# Side-chain changes in a nanobody against a bacterial CoA-binding protein

The target is a bacterial CoA-binding protein, or possibly one domain of it. The site is a patch where two helices, several loops and a strand come together.

Target sequence: MFISPSDSDIKNLLSTAKTIAIVGLSPRTERPSNGVARYLIEAGYRIIPVNPGQSEILSLKCYADLSEVGEKVDIVNVFRRAEDTPGIVEMAAAYNAPAVWLQQGIISQKSAEIAHRTGMFFIMDRCIKIEHQRLAIGITKSS

Starting nanobody (VHH): DVQLQASGGGSVQAGGSLRLSCVASQNISNVKTLGWYRQVPGSQRERVALIFGTLKTYAGSVEGRFTISRDNAKNSIYLQMNNLKPEDSAVYYCRAWDLTDYWGQGTQVTVSS

In silico complex, binder last:
């Protein structure tokens, strides 16, 4: 049974993370995934688009598959149908991501079970932009 | 360059405890991501426990039995393993990573029934 993480845990995750891969990031500016990505870029995160049909989104190189990303990713943020998310969560686990975040409206108990089995921090049915704003995280910066 | 030296493995009977240690050659207080992984022959290395900032997460098979911790003053990462089971037998590797990925050499844990 999935138990939603505490506000403190989410705040710690968002304050510690620097790189977010967005699986299902759309190039269309009216789509929620595009708006969320733009918000996170403004907030100071490095964004890695993952979408099989695209070579570039928001002027960023887009990978067809998470496994093709050659750098560390702190959060795998997923905009895909719930029935498609277990495979994505398995891939995030194989990639050794610290966390997987299924967006608002996306609920998968199977994905939660995979994340628990593999030791990933797991959030579902929440918008990462809304949580970032609500918890007053601010801009993630170095000097 | 950071080098990690893992130790504390050994043989125990089921139900026993071990404490694994991993000492870093340099200060790791600024490293946000620390972990312990394990591997049995023929399988991929799997994550057992992770520190990410102040968050700690565990694989479900060890949750409630294993505790990861860090001691920045000693440049060390620990894994306290309680109520050990034969299926916990593996080589355990510590890992520290942010931009660069560092692994310990591994320490063998063998749990007999």
């Amino acid at each position: 049974m999935f138990i939603s993480p505490s506000d403190s845990d989410i705040k710690n995750l968002l304050s510690t993370a620097k790189t977010i891969a967005i699986v299902g990031l759309s190039p269309r500016t009216e789509r929620p995934s595009n708006g969320v990505a733009r918000y996170l870029i403004e907030a100071g995160y490095r964004i890695i688009p993952v979408n099989p049909g695209q070579s570039e989104i928001l002027s960023l190189k887009c990978y067809a598959d998470l496994s093709e990303v050659g750098e560390k990713v702190d959060i795998v943020n997923v905009f895909r149908r719930a029935e498609d998310t277990p495979g994505i969560v398995e891939m995030a686990a194989a990639y050794n991501a610290p966390a997987v975040w299924l967006q608002q409206g996306i609920i998968s108990q199977k994905s939660a079970e995979i994340a628990h089995r593999t030791g990933m921090f797991f959030i579902m049915d929440r918008c990462i932009k809304i949580e970032h704003q609500r918890l007053a995280i601010g801009i993630t910066k170095s000097s | 360059d950071v080098q990690l030296q893992a130790s504390g493995g050994g043989s125990v009977q089921a139900g026993g405890s071990l404490r694994l240690s991993c000492v870093a050659s340099q200060n790791i207080s600024n490293v946000k991501t620390l972990g312990w992984y394990r591997q049995v022959p023929g399988s991929q290395r799997e994550r057992v426990a992770l520190i990410f900032g102040t968050l700690k997460t565990y694989a479900g098979s060890v949750e409630g039995r294993f505790t990861i911790s860090r001691d920045n003053a000693k440049n060390s990462i620990y894994l306290q393993m309680n109520n050990l089971k034969p299926e916990d037998s593996a080589v355990y590797y510590c890992r520290a990573w942010d931009l660069t990925d560092y692994w310990g050499q591994g320490t063998q844990v063998t749990v007999s029934s």

Numbering runs sequentially along each chain and follows no antibody scheme. All structures and outcomes here are computed, with each change's effect inferred from a predicted interface and nothing measured.

On the target, one helix supplies Asp9, Asn12, Leu13 and Thr16, and another supplies His116 to Thr118. The loops add Ala17, Lys72, Asp74, Asn96 to Pro98, Gly119 and Met120, and the strand adds Phe121. Every change below is in the binder, and each mutant is compared with the baseline, the best design so far.

## L55Y + T57S + A59V

Binding-wise, this mutant is predicted to be severely impaired. In the baseline's CDR2, Leu55 rests against target Asp9, Asn12 and Leu13, while Thr57 hydrogen-bonds to the target's Gly119 backbone and leans on Phe121. The mutant cannot be placed reliably, so its contacts are unknown. Tyrosine's bulk, serine's missing methyl or valine's branching could each contribute.

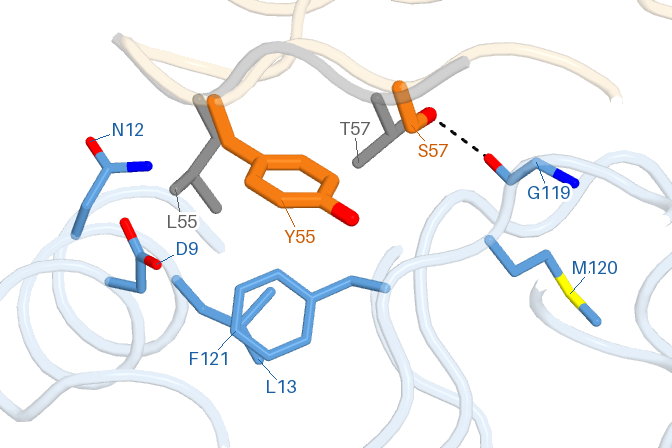
L55Y and T57S near target Asp9, Asn12, Leu13, Gly119 and Phe121, with old side chains gray, new ones orange and target residues blue. Each close-up shows one of several predicted models, with close polar atoms joined by dashes; only those that persist from model to model count as bonds in the text.

## G53E + T57A + A59V

What this trio does, basically, is sharply reduce predicted binding, again leaving no trustworthy pose. Alanine lacks the hydroxyl that Thr57 can offer the target backbone. Binder Gly53 only grazes target Thr16, and Ala59 grazes His116, Arg117 and Gly119, but light contact need not mean room for something bigger.

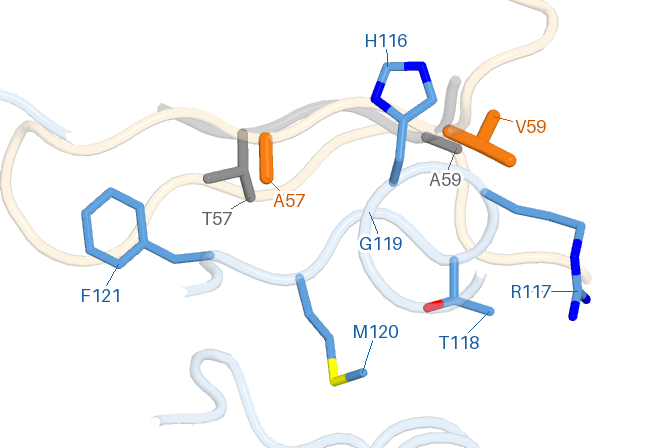
T57A and A59V near target His116 through Phe121.

## K32R + G53R

Applied to this binder, the pair is predicted to be highly detrimental. Lys32 in CDR1 lies against target Thr16 and forms a salt bridge with Asp74, and the mutant has no dependable placement. Since arginine keeps that positive charge, I suspect size, or the loss of glycine's backbone freedom at 53.

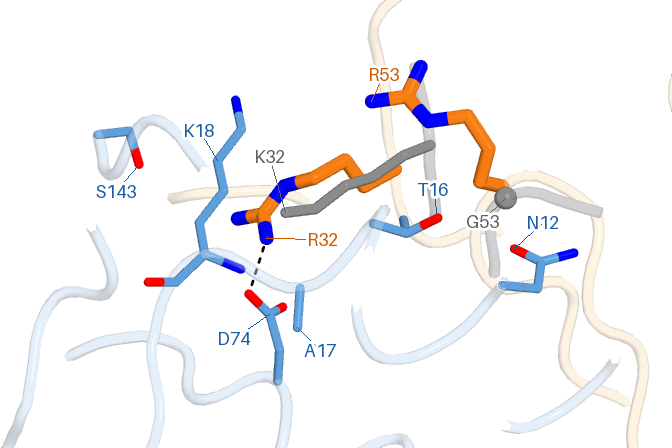
K32R and G53R near target Asn12, Thr16, Lys18 and Asp74.

## L50I + L55F + A59S

The computed verdict here is strongly affinity-reducing, and the binding geometry becomes uncertain. Binder Leu50 normally sits on target Pro98, and Leu55 against the helix carrying Leu13. Both replacements stay hydrophobic, so shape may matter: isoleucine branches closer to the backbone, and phenylalanine is broad and flat. A59S could also be responsible.

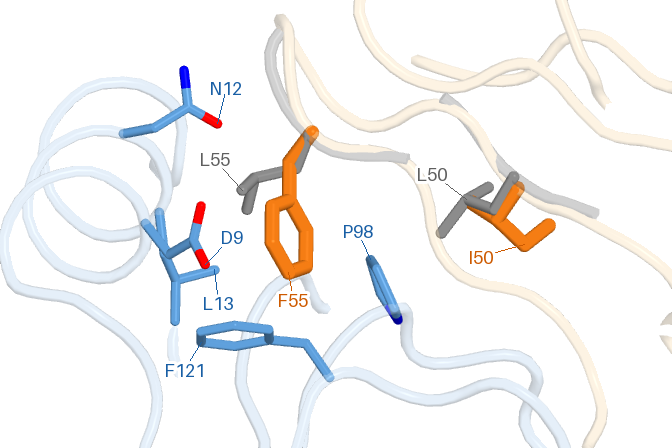
L55F and L50I near target Asp9, Asn12, Leu13, Pro98 and Phe121.

## T57D + Y58A + A59E

In the modelled complex, this mutant binds far less favorably than the baseline and finds no convincing orientation. It adds two acids to a stretch facing target Gly119 and Phe121, and removes the ring of binder Tyr58, which only brushes His116 and Gly119. Burying a carboxylate where Thr57 meets Phe121 would plausibly be costly.

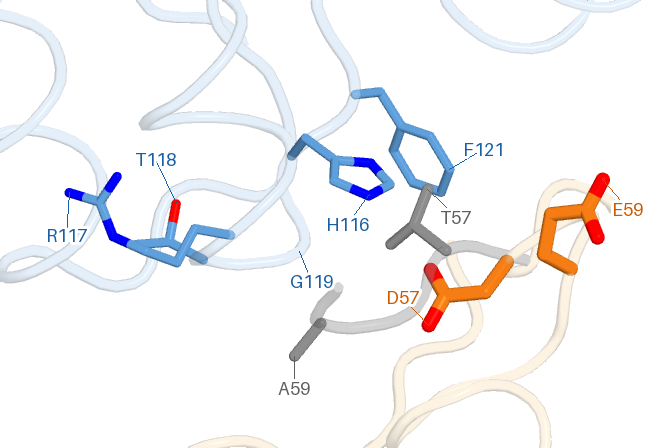
T57D and A59E near target His116, Arg117, Gly119 and Phe121.

## L55Y + D98S

Predicted binding is badly impaired, with no reliable pose. Asp98 in CDR3 makes only glancing contact with target Lys72, whereas Leu55 is seated against Asp9, Asn12 and Leu13. This is the third mutant to lose its pose with an aromatic at 55, suggesting that a ring fits poorly there.

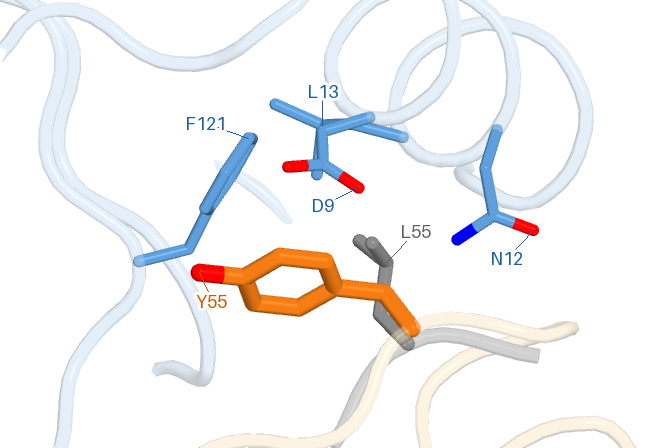
L55Y near target Asp9, Asn12, Leu13 and Phe121.

## R95K + D98S

What these changes do is leave predicted binding about where it was, so the baseline stays. Binder Lys95 skims target Asn96 as the arginine did, and position 98 gains a backbone hydrogen bond to target Lys72 without evident benefit. D98S being tolerated here points toward L55Y as the problem in the previous mutant.

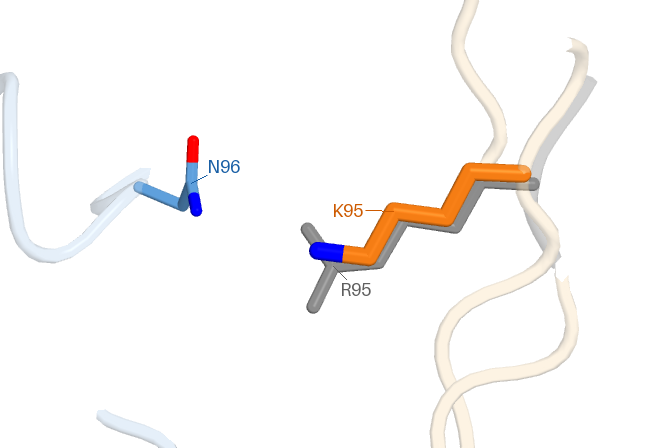
R95K beside target Asn96.

## F52S + G53D + T57K

This combination is predicted to be very harmful, and the complex cannot be modelled with confidence. Binder Phe52 spans target Leu13, Thr16, Ala17, Asp74 and Pro98, a surface serine is too small to cover. That is a plausible cause, although new charges at 53 and 57 arrive with it.

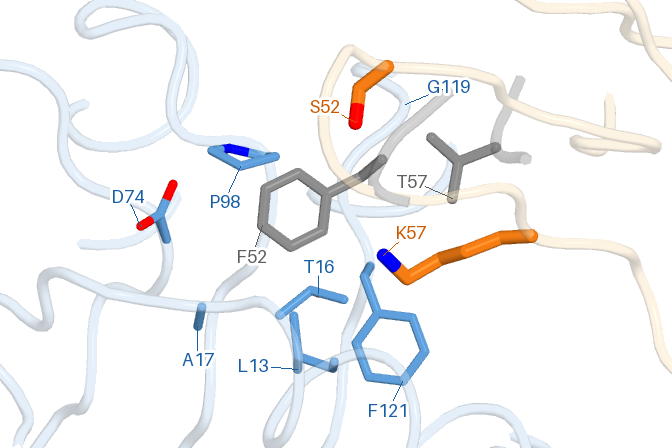
F52S and T57K near target Leu13, Thr16, Asp74, Pro98, Gly119 and Phe121.

## F52M + L55S + A59Y

The prediction for this set is a large loss of affinity, with the pose unresolved. Binder Phe52 and Leu55 both cover target Leu13. Flexible methionine and small, polar serine would probably cover it less well, and tyrosine may crowd position 59.

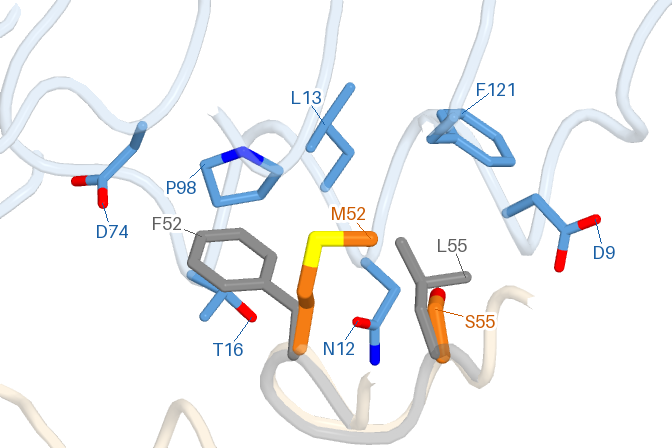
F52M and L55S, laid onto the earlier design's pose, near target Asn12, Leu13, Thr16, Pro98 and Phe121.

## K32Y + T54L + D98H

As modelled, this mutant binds far less favorably than the baseline, though it keeps a readable pose. Binder Tyr32 makes no consistent contact, giving up Lys32's hold on target Thr16 and Asp74. Leu54 packs against target Asn12 where threonine made a hydrogen bond, and His98 stays marginal to Lys72.

Elsewhere, binder Arg47 loses its hydrogen bond to the target's Gly119 backbone. New contacts from binder Thr33, Arg47 and Thr57 to target Lys72, Asn96 and Met120, respectively, evidently do not make up for the losses.

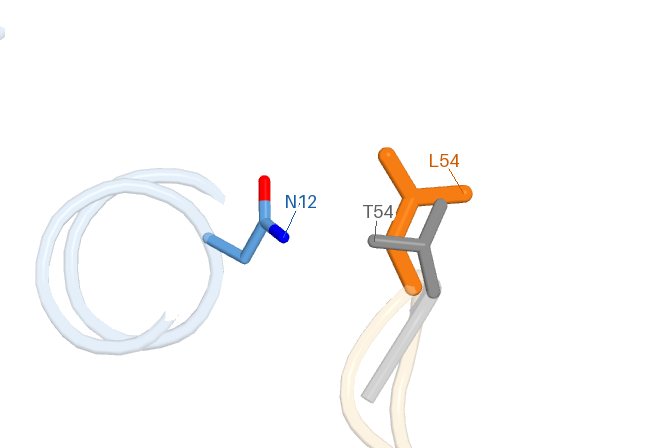
T54L beside target Asn12.

## F52Y + D98E

Binding-wise, the mutant is computed to be much weaker. Binder Tyr52 keeps most of the phenylalanine's packing and adds a hydrogen bond to target Asp74, but no longer reaches Ala17. Glu98 remains peripheral to target Lys72. The contacts hardly explain so large a drop, though the hydroxyl might cost more to bury than its bond repays.

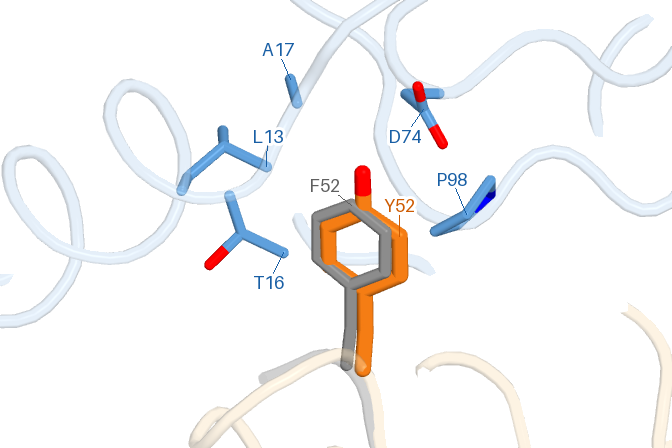
F52Y among target Leu13, Thr16, Ala17, Asp74 and Pro98.

## L50M + F52Y + D98Y

Together these changes cut predicted binding steeply. Binder Met50 touches target Phe121 as well as Pro98, Tyr52 again trades Ala17 for a bond to Asp74, and Tyr98 gains a backbone hydrogen bond to Lys72. However, binder Lys32 now sits near the like-charged target Lys72, and Arg47 loses its bond to Gly119. F52Y is the shared suspect in these two mutants, but it is not isolated.

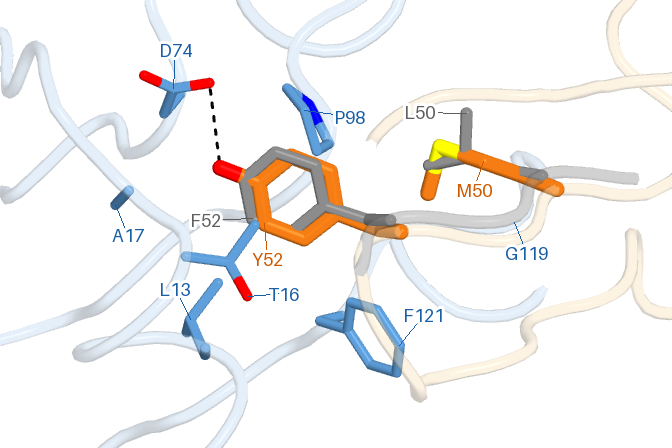
F52Y and L50M near target Leu13, Ala17, Asp74, Pro98 and Phe121.

## T33I + Y58Q + R95K

Applied to the baseline, this set is predicted to be strongly detrimental. Binder position 33 shifts from grazing target Lys72 to grazing Asp74 and Pro98, Gln58 stays marginal, Lys95 drifts off Asn96, and Thr57 gains packing on Gly119. These small shifts do not account for the result. R95K was tolerated earlier, which casts more suspicion on the other two.

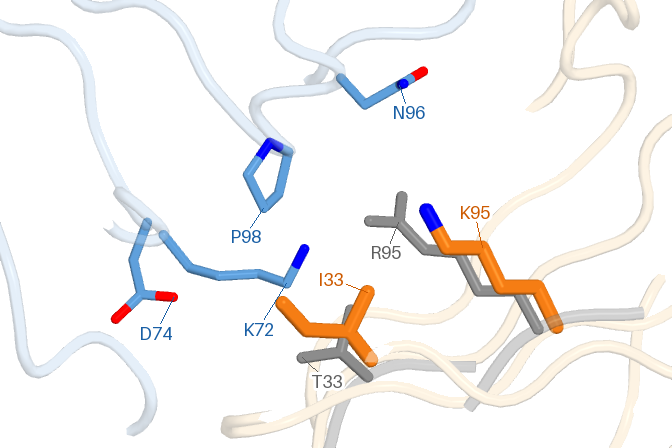
T33I and R95K near target Lys72, Asp74, Asn96 and Pro98.

## G53Q + Y58R

The computed call is heavily affinity-reducing, with no credible pose. Both original residues touch the target only lightly, Gly53 at Thr16 and Tyr58 at His116 and Gly119. Every mutant replacing Gly53 has lost its pose, whether the new residue is acidic, basic or neutral, so the loop may need glycine's small size or flexibility.

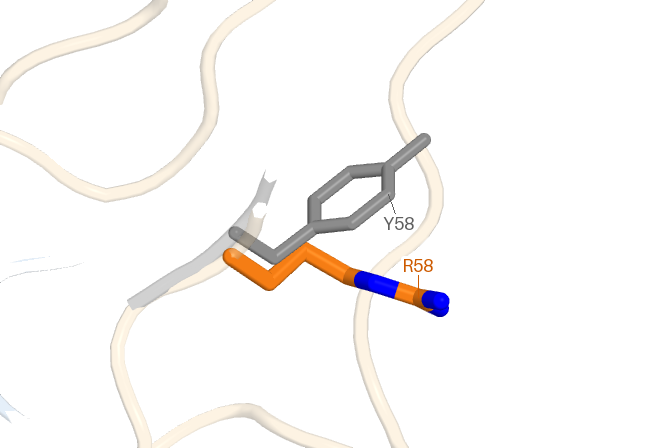
Y58R, with no target residue close enough to be drawn.

## T54L + Y58S

In the modelled complex, this mutant binds more favorably and becomes the baseline. Binder Leu54 again swaps a hydrogen bond to target Asn12 for packing, while Ser58 skims His116 and Gly119 as tyrosine did. Nearby, binder Thr57 settles against target Gly119, and Gly60 gains a backbone-to-backbone hydrogen bond with Arg117.

CDR2 may be seating a little more snugly. Neither change can claim the gain alone, and T54L fared poorly alongside K32Y and D98H, so context matters.

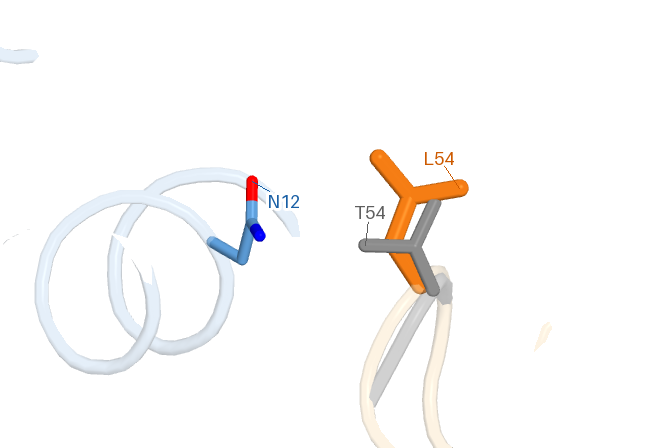
T54L next to target Asn12.

## K32D + T33D + W97N

Predicted binding improves, and these changes carry forward on top of T54L + Y58S. Binder Asp32 keeps the contact with target Thr16 but gives up the salt bridge to Asp74. Asp33 forms a new one with target Lys72, despite lying near the like-charged Asp74, and Asn97 packs on Lys72 as tryptophan did.

Binder Arg47 and Arg95 gain packing on target Asn96, and Arg47 also on Gly119, while Gly60's bond to Arg117 goes. My inference is that an acidic CDR1 suits Lys72, though the three changes cannot be separated.

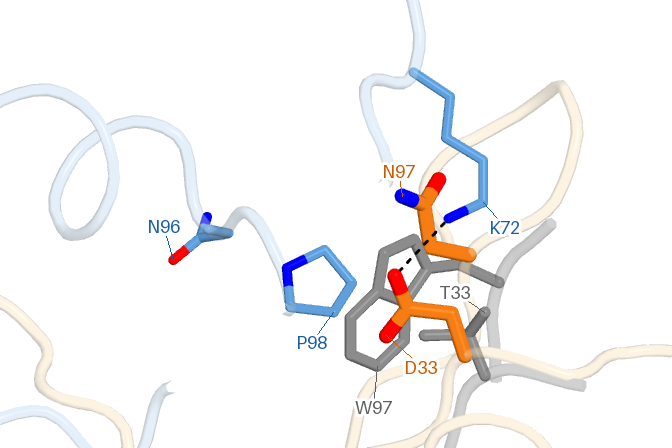
T33D and W97N near target Lys72, Asn96 and Pro98.

## D32Q + L50F + F52N

What this set does is drastically lower predicted binding, with no dependable pose. In the baseline, binder Asp32 touches target Thr16, Leu50 covers Pro98 and Phe121, and Phe52 bridges Leu13 and Pro98. Asparagine probably cannot replace that ring, and a new ring at 50 does not rescue the mutant.

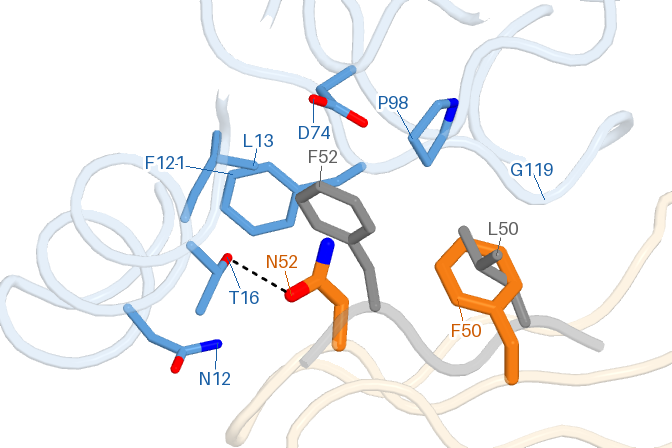
F52N and L50F near target Leu13, Thr16, Asp74, Pro98 and Phe121.

## L55N + S58I + D98M

Applied to the baseline, these changes are predicted to be detrimental. Binder Asn55 hydrogen-bonds to target Asn12 and the Asp9 backbone and still touches Phe121, but loses leucine's packing on Leu13. Ile58 and Met98 remain peripheral. Binder Arg47 and Thr57 gain hydrogen bonds to the target backbone at Thr118 and Gly119, respectively, while Arg47 loses packing on Asn96 and Gly119. The added polar contacts seem a poor trade for the lost packing.

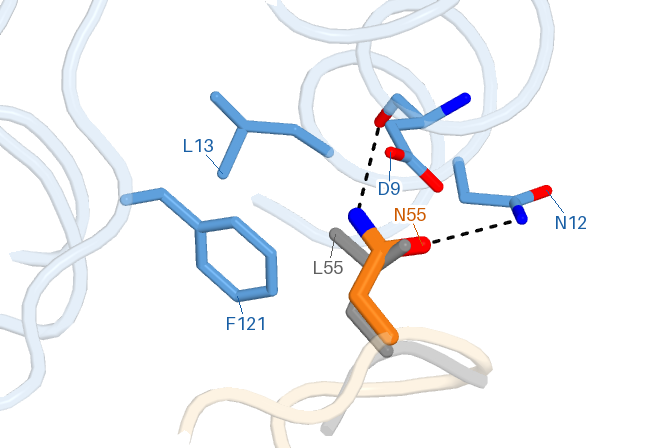
L55N near target Asp9, Asn12, Leu13 and Phe121.

## What this target wants from a binder

The best design carries K32D + T33D + T54L + Y58S + W97N. It is predicted to bind far better than the start, with a confidently modelled interface.

Its sequence: DVQLQASGGGSVQAGGSLRLSCVASQNISNVDDLGWYRQVPGSQRERVALIFGLLKTSAGSVEGRFTISRDNAKNSIYLQMNNLKPEDSAVYYCRANDLTDYWGQGTQVTVSS

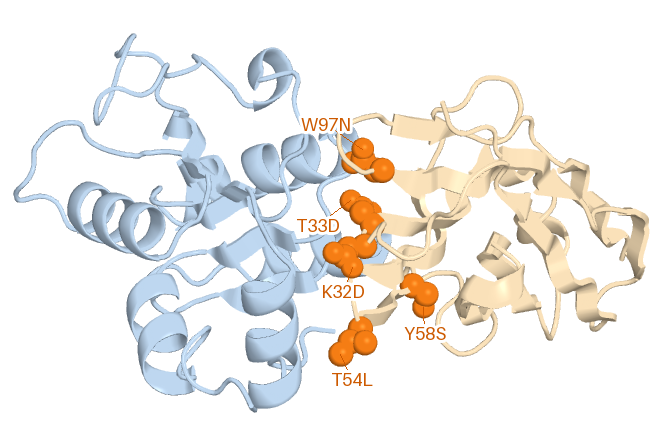
The whole final complex, with the target pale blue, the binder pale orange and side chains differing from the start as orange spheres.

The predictions favor a hydrophobic CDR2 core: Leu50 on target Pro98 and Phe121, Phe52 across Leu13, Thr16, Ala17 and Pro98, and Leu55 against Leu13 and its helical neighbors. Leu54 adds packing on target Asn12, and Thr57 on Gly119 and Phe121. Gly53 and Ala59 are best left small, and serine works at 58.

Around that core, they favor polar partners. Binder Asp33 pairs with target Lys72, Asn97 lies against that lysine, and Asp32 touches Thr16. From the framework, Arg47 hydrogen-bonds to the target backbone at Asn96, Ala97 and Gly119, Tyr37 bonds to Asn96, and Gly60 and Glu63 bond to His116. Arg95 in CDR3 also rests on target Asn96.

The models argue against replacing Phe52, even with tyrosine, against aromatic or polar residues at 55, against charges at 57, and against enlarging 53 or 59. All these changes came in combinations, so treat them as trends. Extra hydrogen bonds alone do not signal better predicted binding here, especially when they displace nonpolar packing.